# Fitting an antibody to a microsporidian elongation factor

How can a binder grip a surface where exposed hydrophobic side chains and backbone groups sit among charged residues? Covering the former is useful, but burying a charge without a partner is costly. This is the problem posed by transcription elongation factor 1 homolog from Microsporidia, approached here with an antibody Fv. All structures and outcomes come from computation, so every verdict on binding is a prediction rather than a measurement.

Target sequence: MGRKKTLRSKLRTKKKKHALESRFNCPECSNENVVHCKVDRKINRGSAFCTVCGASFGCSVNNLTQPIDVYSNWIDSLTDK

Starting design: VH: QVQLVQSGGEVKKPGASVKVSCKASGYTFTDHGISWVRQAPGQGLEWMGWIDSYSGETNYEQKFQGRVTMTTDTSTGTAYMELRSLTSDDTAVYYCARGPPILFAPNGGTSLMVWGQGTTVTVSS VL: DIQLTQSPDSLAVSLGERATINCKSSQSLFDSEDGKNYLAWYQQKPGQPPKLLIYWASTRFSGVPDRFSGSGSGTDFTLTISSLQAEDVAVYYCQQDYSSSATFGGGTKVDIK

Folding the sequences together gives this model.
């Protein structure tokens, strides 16, 4: 028996395009291929998360936004520093 | 940088209520939930519950159901935990803590990466 | 509700020696959908909030020294400190987030012998 399902758990199980979407470099800790990105179009949110250092980014999305766009937005948010 | 800063310590009488605040900064408040964990003197960690900062949905540990209310104010990025009908058994340090984004940790955000400094609540007559 | 039982309650280990802490769960913490065990380990020193060491049973969090490792699957989990240092004197807690009640183990106090 798996763990209890919530609305957020259901959203997670819809993501079948595994490894390729989750393999970005972390702009904060510099580890390679540790940033994962998710998009939830039902609530119009996207999130990026580094599984090593915990750095994260969130943004609003539309029905055309892809996980890589969330990562690109994160990188863009850091470039004017 | 990500920080959780809690309100100051409080002394309460039995039967009173306490409301502890947890001011978040350095991240988008609605992307992460907030867990509340307490620790009585000389005792272990006790998970009290969690609030989804985006939806306001809460999950309370069964022993606190009916006595605890967790809320957020998204305009200030602040989470609150109110515990009612206090007894001496409620004397503890109360922590707020944050884990991964809700989309990655939907069950209340264990893997608690960021902790507040703790708020001491003392309940005595 | 998922119970976590830690053993031993306390442990004294000579400096530089291995410390081993066990955590047993009343039910499996393995999620077959993502292949992960939802078990974390924390270190807490007196007067400080806990610090995350390990999550998903074996993934070391950033900044945690290599001497800390987590292992196990299902119901039986272990935290190992391969060469105990003076700064490792602390209480260690396991925590599950398999259910919506993210309960903690009772803690294991580690001291230098």
């Amino acid at each position: 028996m798996g763990r209890k399902k919530t609305l957020r758990s259901k959203l997670r199980t819809k993501k079948k395009k595994h490894a390729l979407e989750s393999r970005f470099n972390c702009p904060e800790c510099s580890n390679e291929n540790v940033v994962h990105c998710k998009v939830d179009r039902k609530i119009n949110r996207g999130s990026a998360f580094c599984t090593v250092c915990g750095a994260s980014f969130g943004c609003s999305v539309n029905n055309l936004t892809q996980p890589i766009d969330v990562y690109s937005n994160w990188i863009d948010s850091l470039t004017d520093k | 940088q990500v920080q959780l800063v809690q309100s100051g310590g409080e002394v309460k009488k039995p039967g009173a209520s306490v409301k502890v605040s947890c001011k978040a900064s350095g991240y988008t408040f609605t992307d992460h939930g907030i867990s509340w964990v307490r620790q009585a003197p000389g005792q272990g960690l006790e998970w009290m519950g969690w609030i989804d900062s985006y939806s306001g949905e809460t999950n309370y540990e069964q022993k606190f159901q009916g006595r605890v209310t967790m809320t957020t104010d998204t305009s200030t990025g602040t989470a609150y935990m109110e515990l009612r009908s206090l007894t001496s058994d409620d004397t503890a340090v109360y922590y707020c803590a944050r884990g991964p984004p809700i989309l990655f940790a939907p069950n209340g955000g264990t893997s608690l990466m960021v902790w507040g400094q703790g708020t001491t609540v003392t309940v005595s007559s | 509700d998922i119970q976590l039982t830690q053993s031993p309650d306390s442990l004294a280990v000579s400096l530089g020696e291995r410390a081993t802490i066990n955590c047993k769960s009343s039910q499996s913490l393995f999620d077959s959908e993502d292949g992960k065990n939802y078990l974390a380990w924390y270190q807490q020193k007196p007067g400080q909030p806990p610090k995350l060491l390990i999550y998903w049973a074996s993934t070391r969090f950033s900044g945690v020294p290599d001497r800390f490792s987590g292992s196990g699957s299902g119901t039986d989990f272990t935290l190992t400190i391969s060469s105990l240092q003076a700064e490792d004197v602390a209480v260690y807690y396991c925590q599950q987030d398999y259910s919506s009640s993210a309960t903690f183990g009772g803690g294991t106090k580690v001291d230098i012998k």

H: and L: mark the antibody's heavy and light chains, each numbered sequentially, and unprefixed residues belong to the target. Each candidate is made from, and compared with, the best design so far.

## The edges of the binding loops

What happens with H:Trp50Lys and L:Tyr98Lys, in CDR-H2 and CDR-L3, where neither original residue has a steady target contact?

Prediction: The ranking is essentially unchanged, and the starting design stays. The pose shifts, but neither lysine finds a lasting partner.

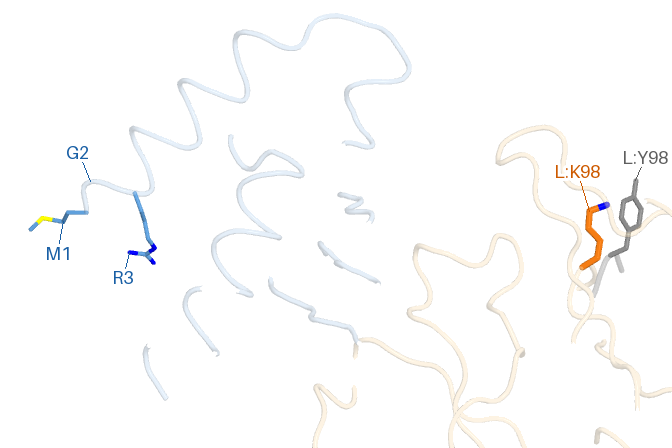
L:Tyr98Lys with target Met1, Gly2 and Arg3; close-ups show old side chains in gray, new ones in orange and target residues in blue. These views use one predicted model apiece and draw its polar contacts as dashes; the text counts only contacts that most of the models share.

L:Glu33 in CDR-L1 grazes Thr13, while H:Gly108 and L:Ser100, in the third loops, hold no steady contact. How do H:Gly108Ser, L:Glu33Gly and L:Ser100Tyr fare?

Prediction: This candidate ranks worse. L:Tyr100 rests on Thr6 and the brush with Thr13 disappears, changes that do not clearly explain the decline.

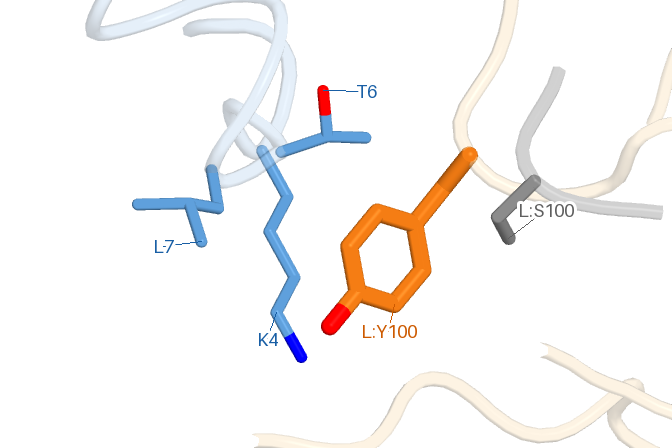
L:Ser100Tyr with target Lys4, Thr6 and Leu7.

## CDR-H3 and the target's strands

H:Phe104 lies against His36, Cys37, Lys38, Ser47 and Phe49. L:Tyr38 hydrogen-bonds to Arg12, and H:Ile102 has no regular partner. What follows from H:Ile102Asp, H:Phe104Asp and L:Tyr38Ser?

Prediction: The design ranks far worse, with no reliable pose. Exchanging a well-packed ring for a small charged group is a plausible cause, though the other substitutions may contribute.

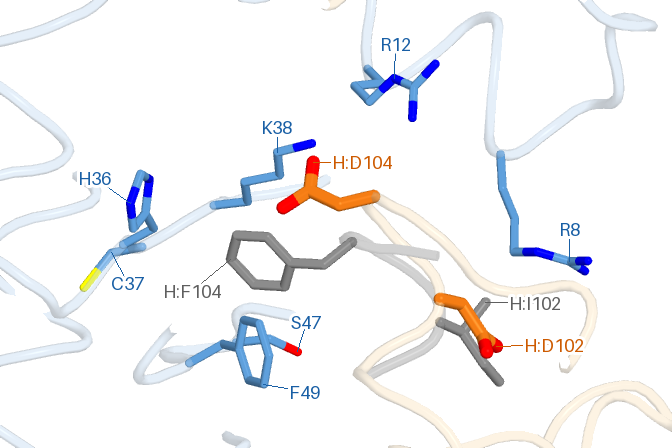
H:Phe104Asp and H:Ile102Asp, laid onto the earlier design's pose, with target Arg8, Arg12, His36, Lys38 and Phe49.

Suppose H:Phe104Asp, on that same patch, is paired with L:Tyr98Gly, outside the steady contacts. What then?

Prediction: Again the result is far worse and the pose uncertain. The shared substitution suggests that this patch needs the ring despite the nearby positive Lys38, although H:Phe104Asp is never tested alone.

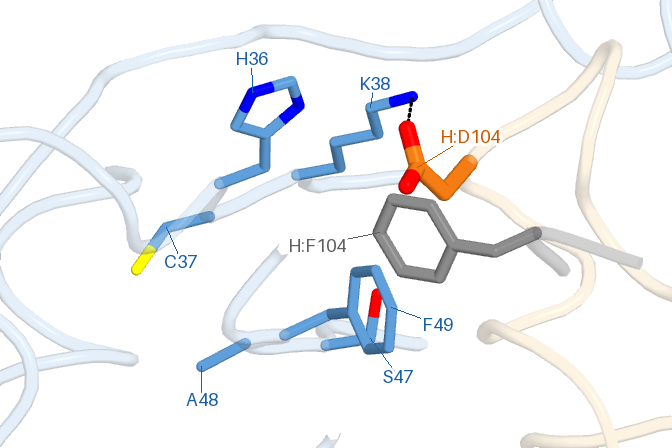
H:Phe104Asp with target His36, Cys37, Lys38, Ser47 and Phe49.

H:Pro100 sits on Phe49, L:Phe61 in CDR-L2 covers Val52 and Cys53, and L:Tyr98 makes no steady contact. Where do H:Pro100Glu, L:Phe61Gly and L:Tyr98Trp leave the design?

Prediction: It ranks worse and cannot be placed with confidence. Removing two nonpolar contacts, one in exchange for a charge, probably weakens the fit.

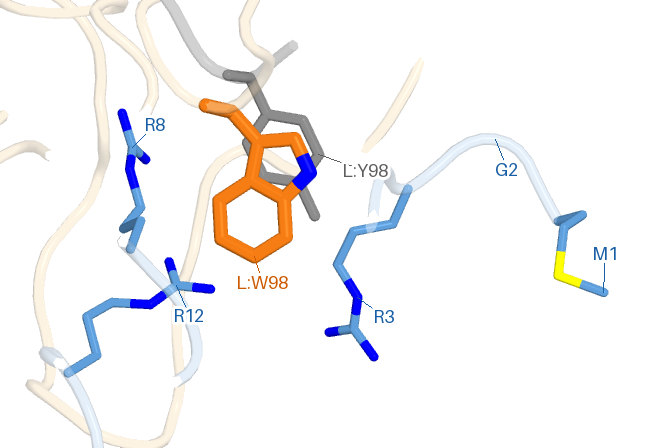
L:Tyr98Trp with target Gly2, Arg3, Arg8 and Arg12.

H:Asp31 in CDR-H1 forms a salt bridge with Arg45 and lies against Gly58, hydrogen-bonding to its backbone. What does H:Asp31Tyr do together with H:Pro100Ile, over Phe49?

Prediction: The pair ranks better and is carried forward. In a shifted pose, H:Tyr31 packs against Arg45, Gly58 and Cys59 and hydrogen-bonds to the Cys59 backbone, while H:Ile100 stays on Phe49. Broader packing may outweigh the lost salt bridge, but the credit cannot be divided.

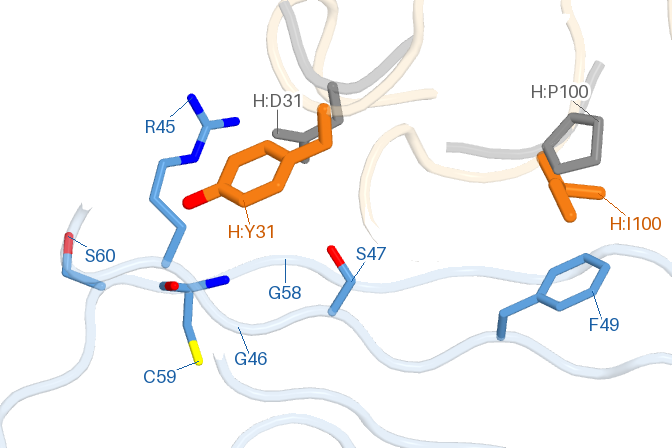
H:Asp31Tyr and H:Pro100Ile with target Arg45, Phe49, Gly58 and Cys59.

None of H:Trp50, H:Pro106 in CDR-H3 or L:Ser32 in CDR-L1 steadily meets the target. What is the effect of H:Trp50Tyr, H:Pro106Tyr and L:Ser32Glu?

Prediction: The candidate ranks worse. Its pose moves, neither tyrosine engages, and L:Glu32 only grazes Lys4. The contacts give no clear reason, though losing proline could loosen the loop.

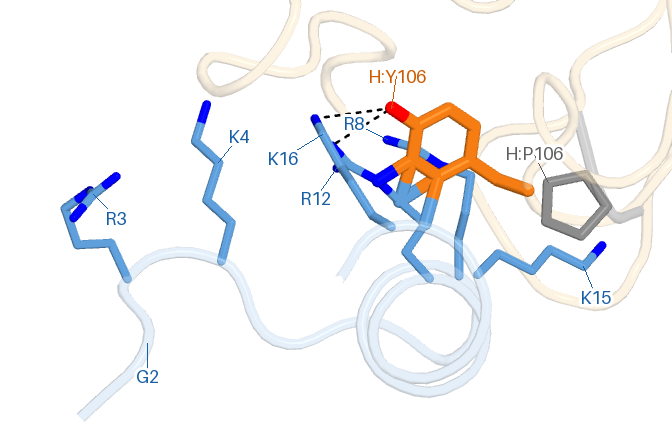
H:Pro106Tyr with target Arg3, Lys4, Arg8 and Arg12.

## CDR-L2 and the loop around Val52

L:Phe61 now only skims Val52, Cys53 and Gly54. L:Ser62 touches Cys53 and shares a backbone-to-backbone hydrogen bond with Val52. How do L:Phe61Leu and L:Ser62Thr compare?

Prediction: They rank better, and both are kept. L:Thr62 preserves the bond and adds packing on Val52, plausibly through its extra methyl group, while L:Leu61 lightly touches Thr51 and Val52. The pose also shifts and L:Asp31 gains a salt bridge with Lys5, so several effects may contribute.

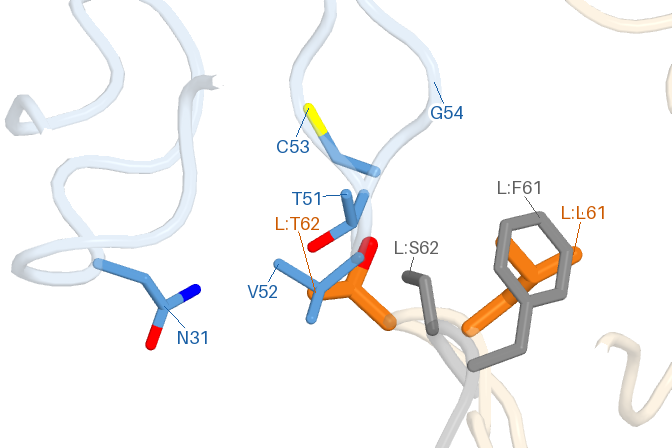
L:Ser62Thr and L:Phe61Leu with target Thr51, Val52, Cys53 and Gly54.

L:Thr59 brushes Thr51, and L:Thr62 holds Val52 and Cys53. What comes of L:Thr59Pro with L:Thr62Tyr?

Prediction: The design ranks far worse. L:Tyr62 keeps those contacts and reaches Cys29, but L:Pro59 leaves Thr51. As the pose changes, H:Leu103 loses Asp40 and the Lys5 salt bridge breaks. Proline's backbone constraint or tyrosine's bulk may be responsible.

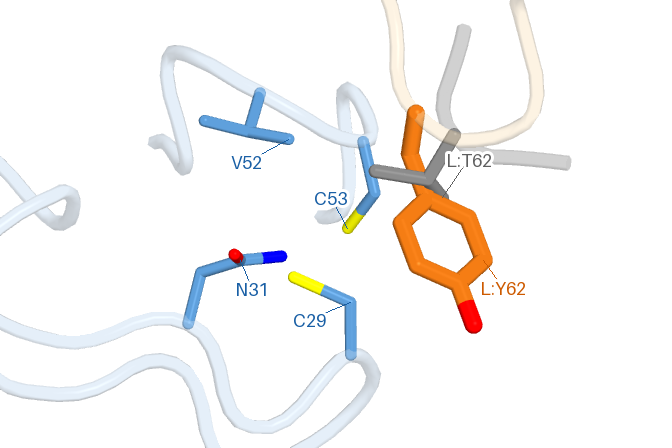
L:Thr62Tyr with target Cys29, Asn31, Val52 and Cys53.

L:Tyr38 now leans on Arg3, L:Leu61 skims Thr51 and Val52, and L:Ser32 has no steady partner. How do L:Ser32Thr, L:Tyr38Phe and L:Leu61Arg perform?

Prediction: They rank worse, despite new heavy-chain contacts with Thr6, Leu7 and Arg8. The Arg3 contact and Lys5 salt bridge vanish, and L:Thr32 adds no contact. L:Arg61 just reaches Val52, probably a poor neighbor for a charge.

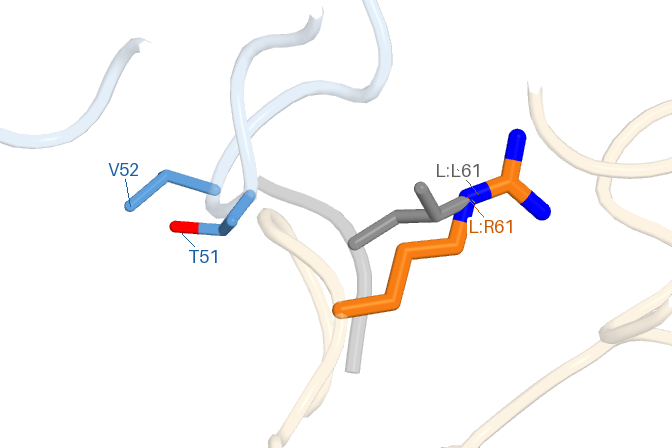
L:Leu61Arg with target Thr51 and Val52.

## Around Lys38 and Asp40

H:Leu103 in CDR-H3 spans Lys38, Asp40, Gly46 and Ser47, and its backbone hydrogen-bonds to Lys38. What results from H:Leu103Met plus L:Tyr38Ala, at the Arg3 contact?

Prediction: The ranking holds about level, so neither is adopted. H:Met103 keeps the bond and covers a similar stretch, now including Val39 and Arg45, while L:Ala38 loses Arg3. Methionine appears to be a workable stand-in for leucine.

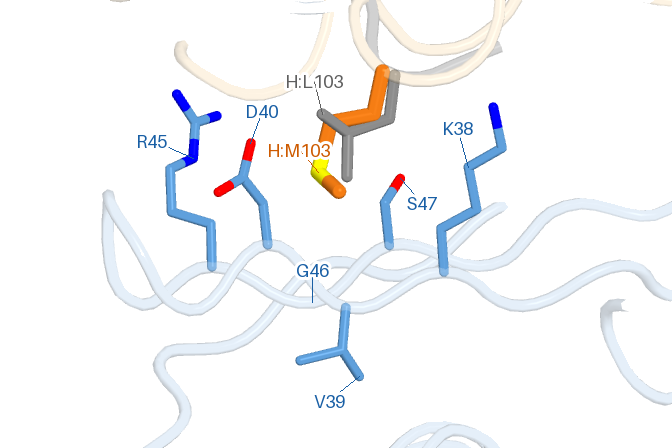
H:Leu103Met, with the old binder laid onto the new pose, beside target Lys38, Val39, Asp40, Arg45 and Ser47.

H:Tyr54 in CDR-H2 rests on Ile43 and Arg45, while L:Asp34 in CDR-L1 lacks a steady partner. Framework residue L:Tyr55 covers Phe49 and Thr51 and hydrogen-bonds to the Thr51 backbone. What about H:Tyr54Phe, L:Asp34Glu and L:Tyr55His?

Prediction: This combination ranks better and becomes the best design so far. L:Glu34 forms a salt bridge with Lys38, plausibly thanks to its longer reach, though the bridge to Lys5 goes. H:Phe54 retains its packing. L:His55 keeps only the hydrogen bond, and L:Trp56 picks up Phe49. No substitution can claim the gain alone.

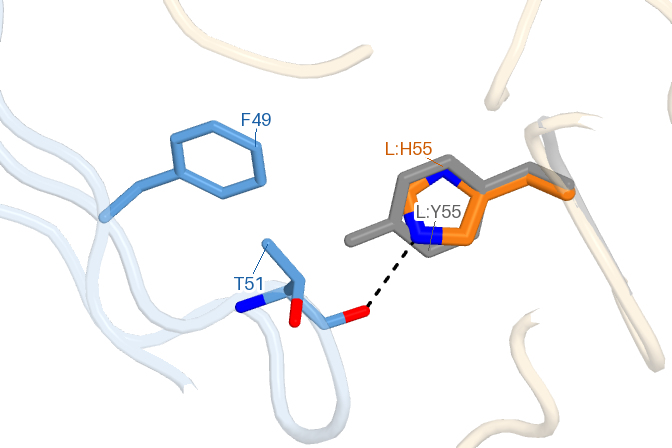
L:Tyr55His, with the old binder laid onto the new pose, beside target Phe49 and Thr51.

H:Leu103 now covers Lys38, Val39, Asp40, Gly46 and Ser47, while L:Ser100 has no steady contact. How do H:Leu103Asp and L:Ser100Asp rank?

Prediction: They rank worse. H:Asp103 hydrogen-bonds to Lys38 and Ser47, but loses most of the packing and brings a negative charge close to Asp40, a likely penalty. L:Asp100 merely brushes Arg3 and Lys4.

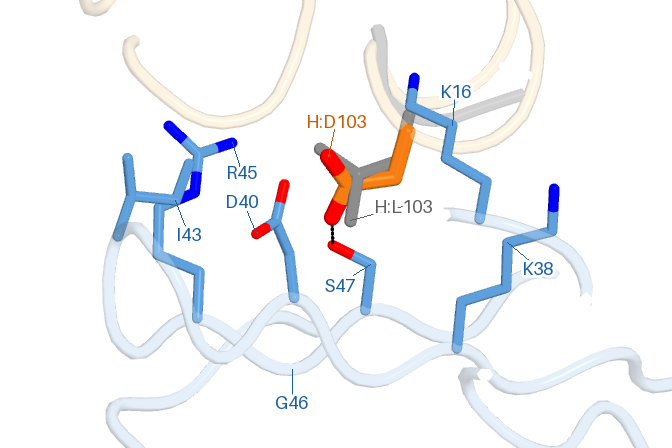
H:Leu103Asp with target Lys38, Asp40, Arg45 and Ser47.

## The flanks in CDR-H1 and CDR-L2

H:Thr28 has no lasting contact, and L:Thr59 rests on Thr51. What do H:Thr28Tyr and L:Thr59Ile bring?

Prediction: There is no clear change in rank, and neither is kept. H:Tyr28 reaches Phe57 and L:Ile59 stays on Thr51, so an added contact does not guarantee a gain.

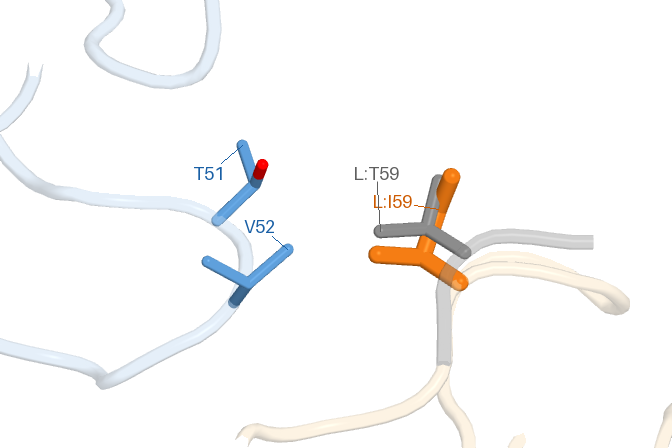
L:Thr59Ile with target Thr51 and Val52.

The backbone of H:Thr30 hydrogen-bonds to Arg45, and L:Leu61 packs against Val52. What is expected of H:Thr30Asp with L:Leu61Ala?

Prediction: The pair ranks far worse. H:Asp30 keeps the backbone bond without forming a salt bridge. L:Ala61 scarcely reaches Val52, the pose shifts, and L:Thr62 loses Cys29. Thinner packing on this loop is a plausible cause, though the aspartate may share responsibility.

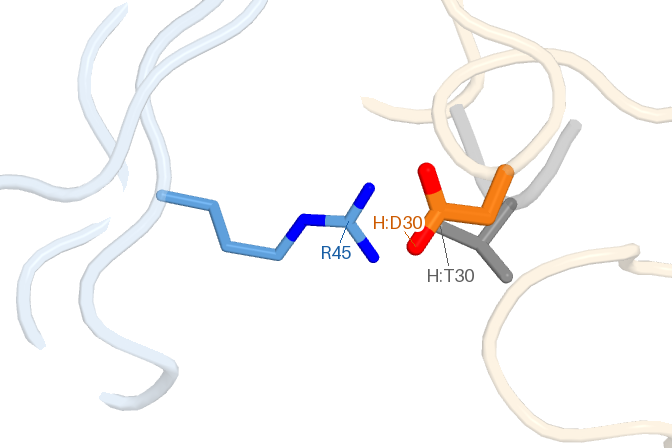
H:Thr30Asp with target Arg45.

## What this target wants

The best design overall carries H:Asp31Tyr, H:Tyr54Phe, H:Pro100Ile, L:Asp34Glu, L:Tyr55His, L:Phe61Leu and L:Ser62Thr. It ranks far better than the start, with a confidently predicted interface.

Final design: VH: QVQLVQSGGEVKKPGASVKVSCKASGYTFTYHGISWVRQAPGQGLEWMGWIDSFSGETNYEQKFQGRVTMTTDTSTGTAYMELRSLTSDDTAVYYCARGIPILFAPNGGTSLMVWGQGTTVTVSS VL: DIQLTQSPDSLAVSLGERATINCKSSQSLFDSEEGKNYLAWYQQKPGQPPKLLIHWASTRLTGVPDRFSGSGSGTDFTLTISSLQAEDVAVYYCQQDYSSSATFGGGTKVDIK

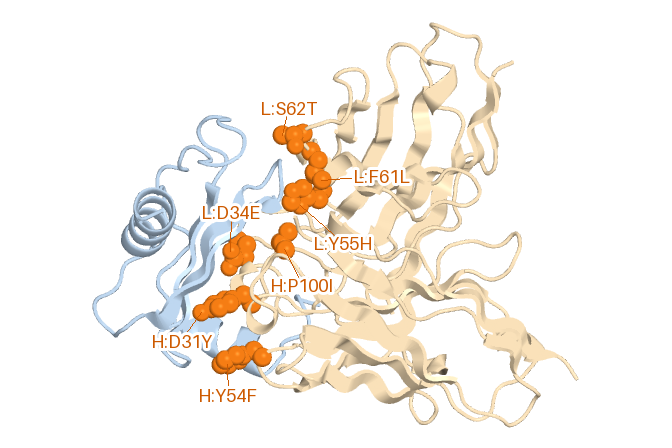
The whole final complex, with the target in pale blue, the binder in pale orange and side chains that differ from the start as orange spheres.

The predictions favor a nonpolar CDR-H3 across the target's strands: isoleucine at H:100 and proline at H:101 on Phe49, leucine or methionine at H:103, and phenylalanine at H:104 over His36, Cys37 and Lys38. On one flank, they favor aromatic rings at H:31 and H:54 against Arg45. On the other, they favor L:Trp56 on Phe49, L:Leu61 on Val52, and hydrogen bonds from L:His55 and L:Thr62 to the Thr51 and Val52 backbones. Glutamate at L:34 supplies a partner for Lys38.

Because substitutions come in groups, the warnings are also inferences. The predictions disfavor acidic side chains at H:100, H:103 and H:104, very small or charged ones at L:61, and proline at L:59 combined with tyrosine at L:62.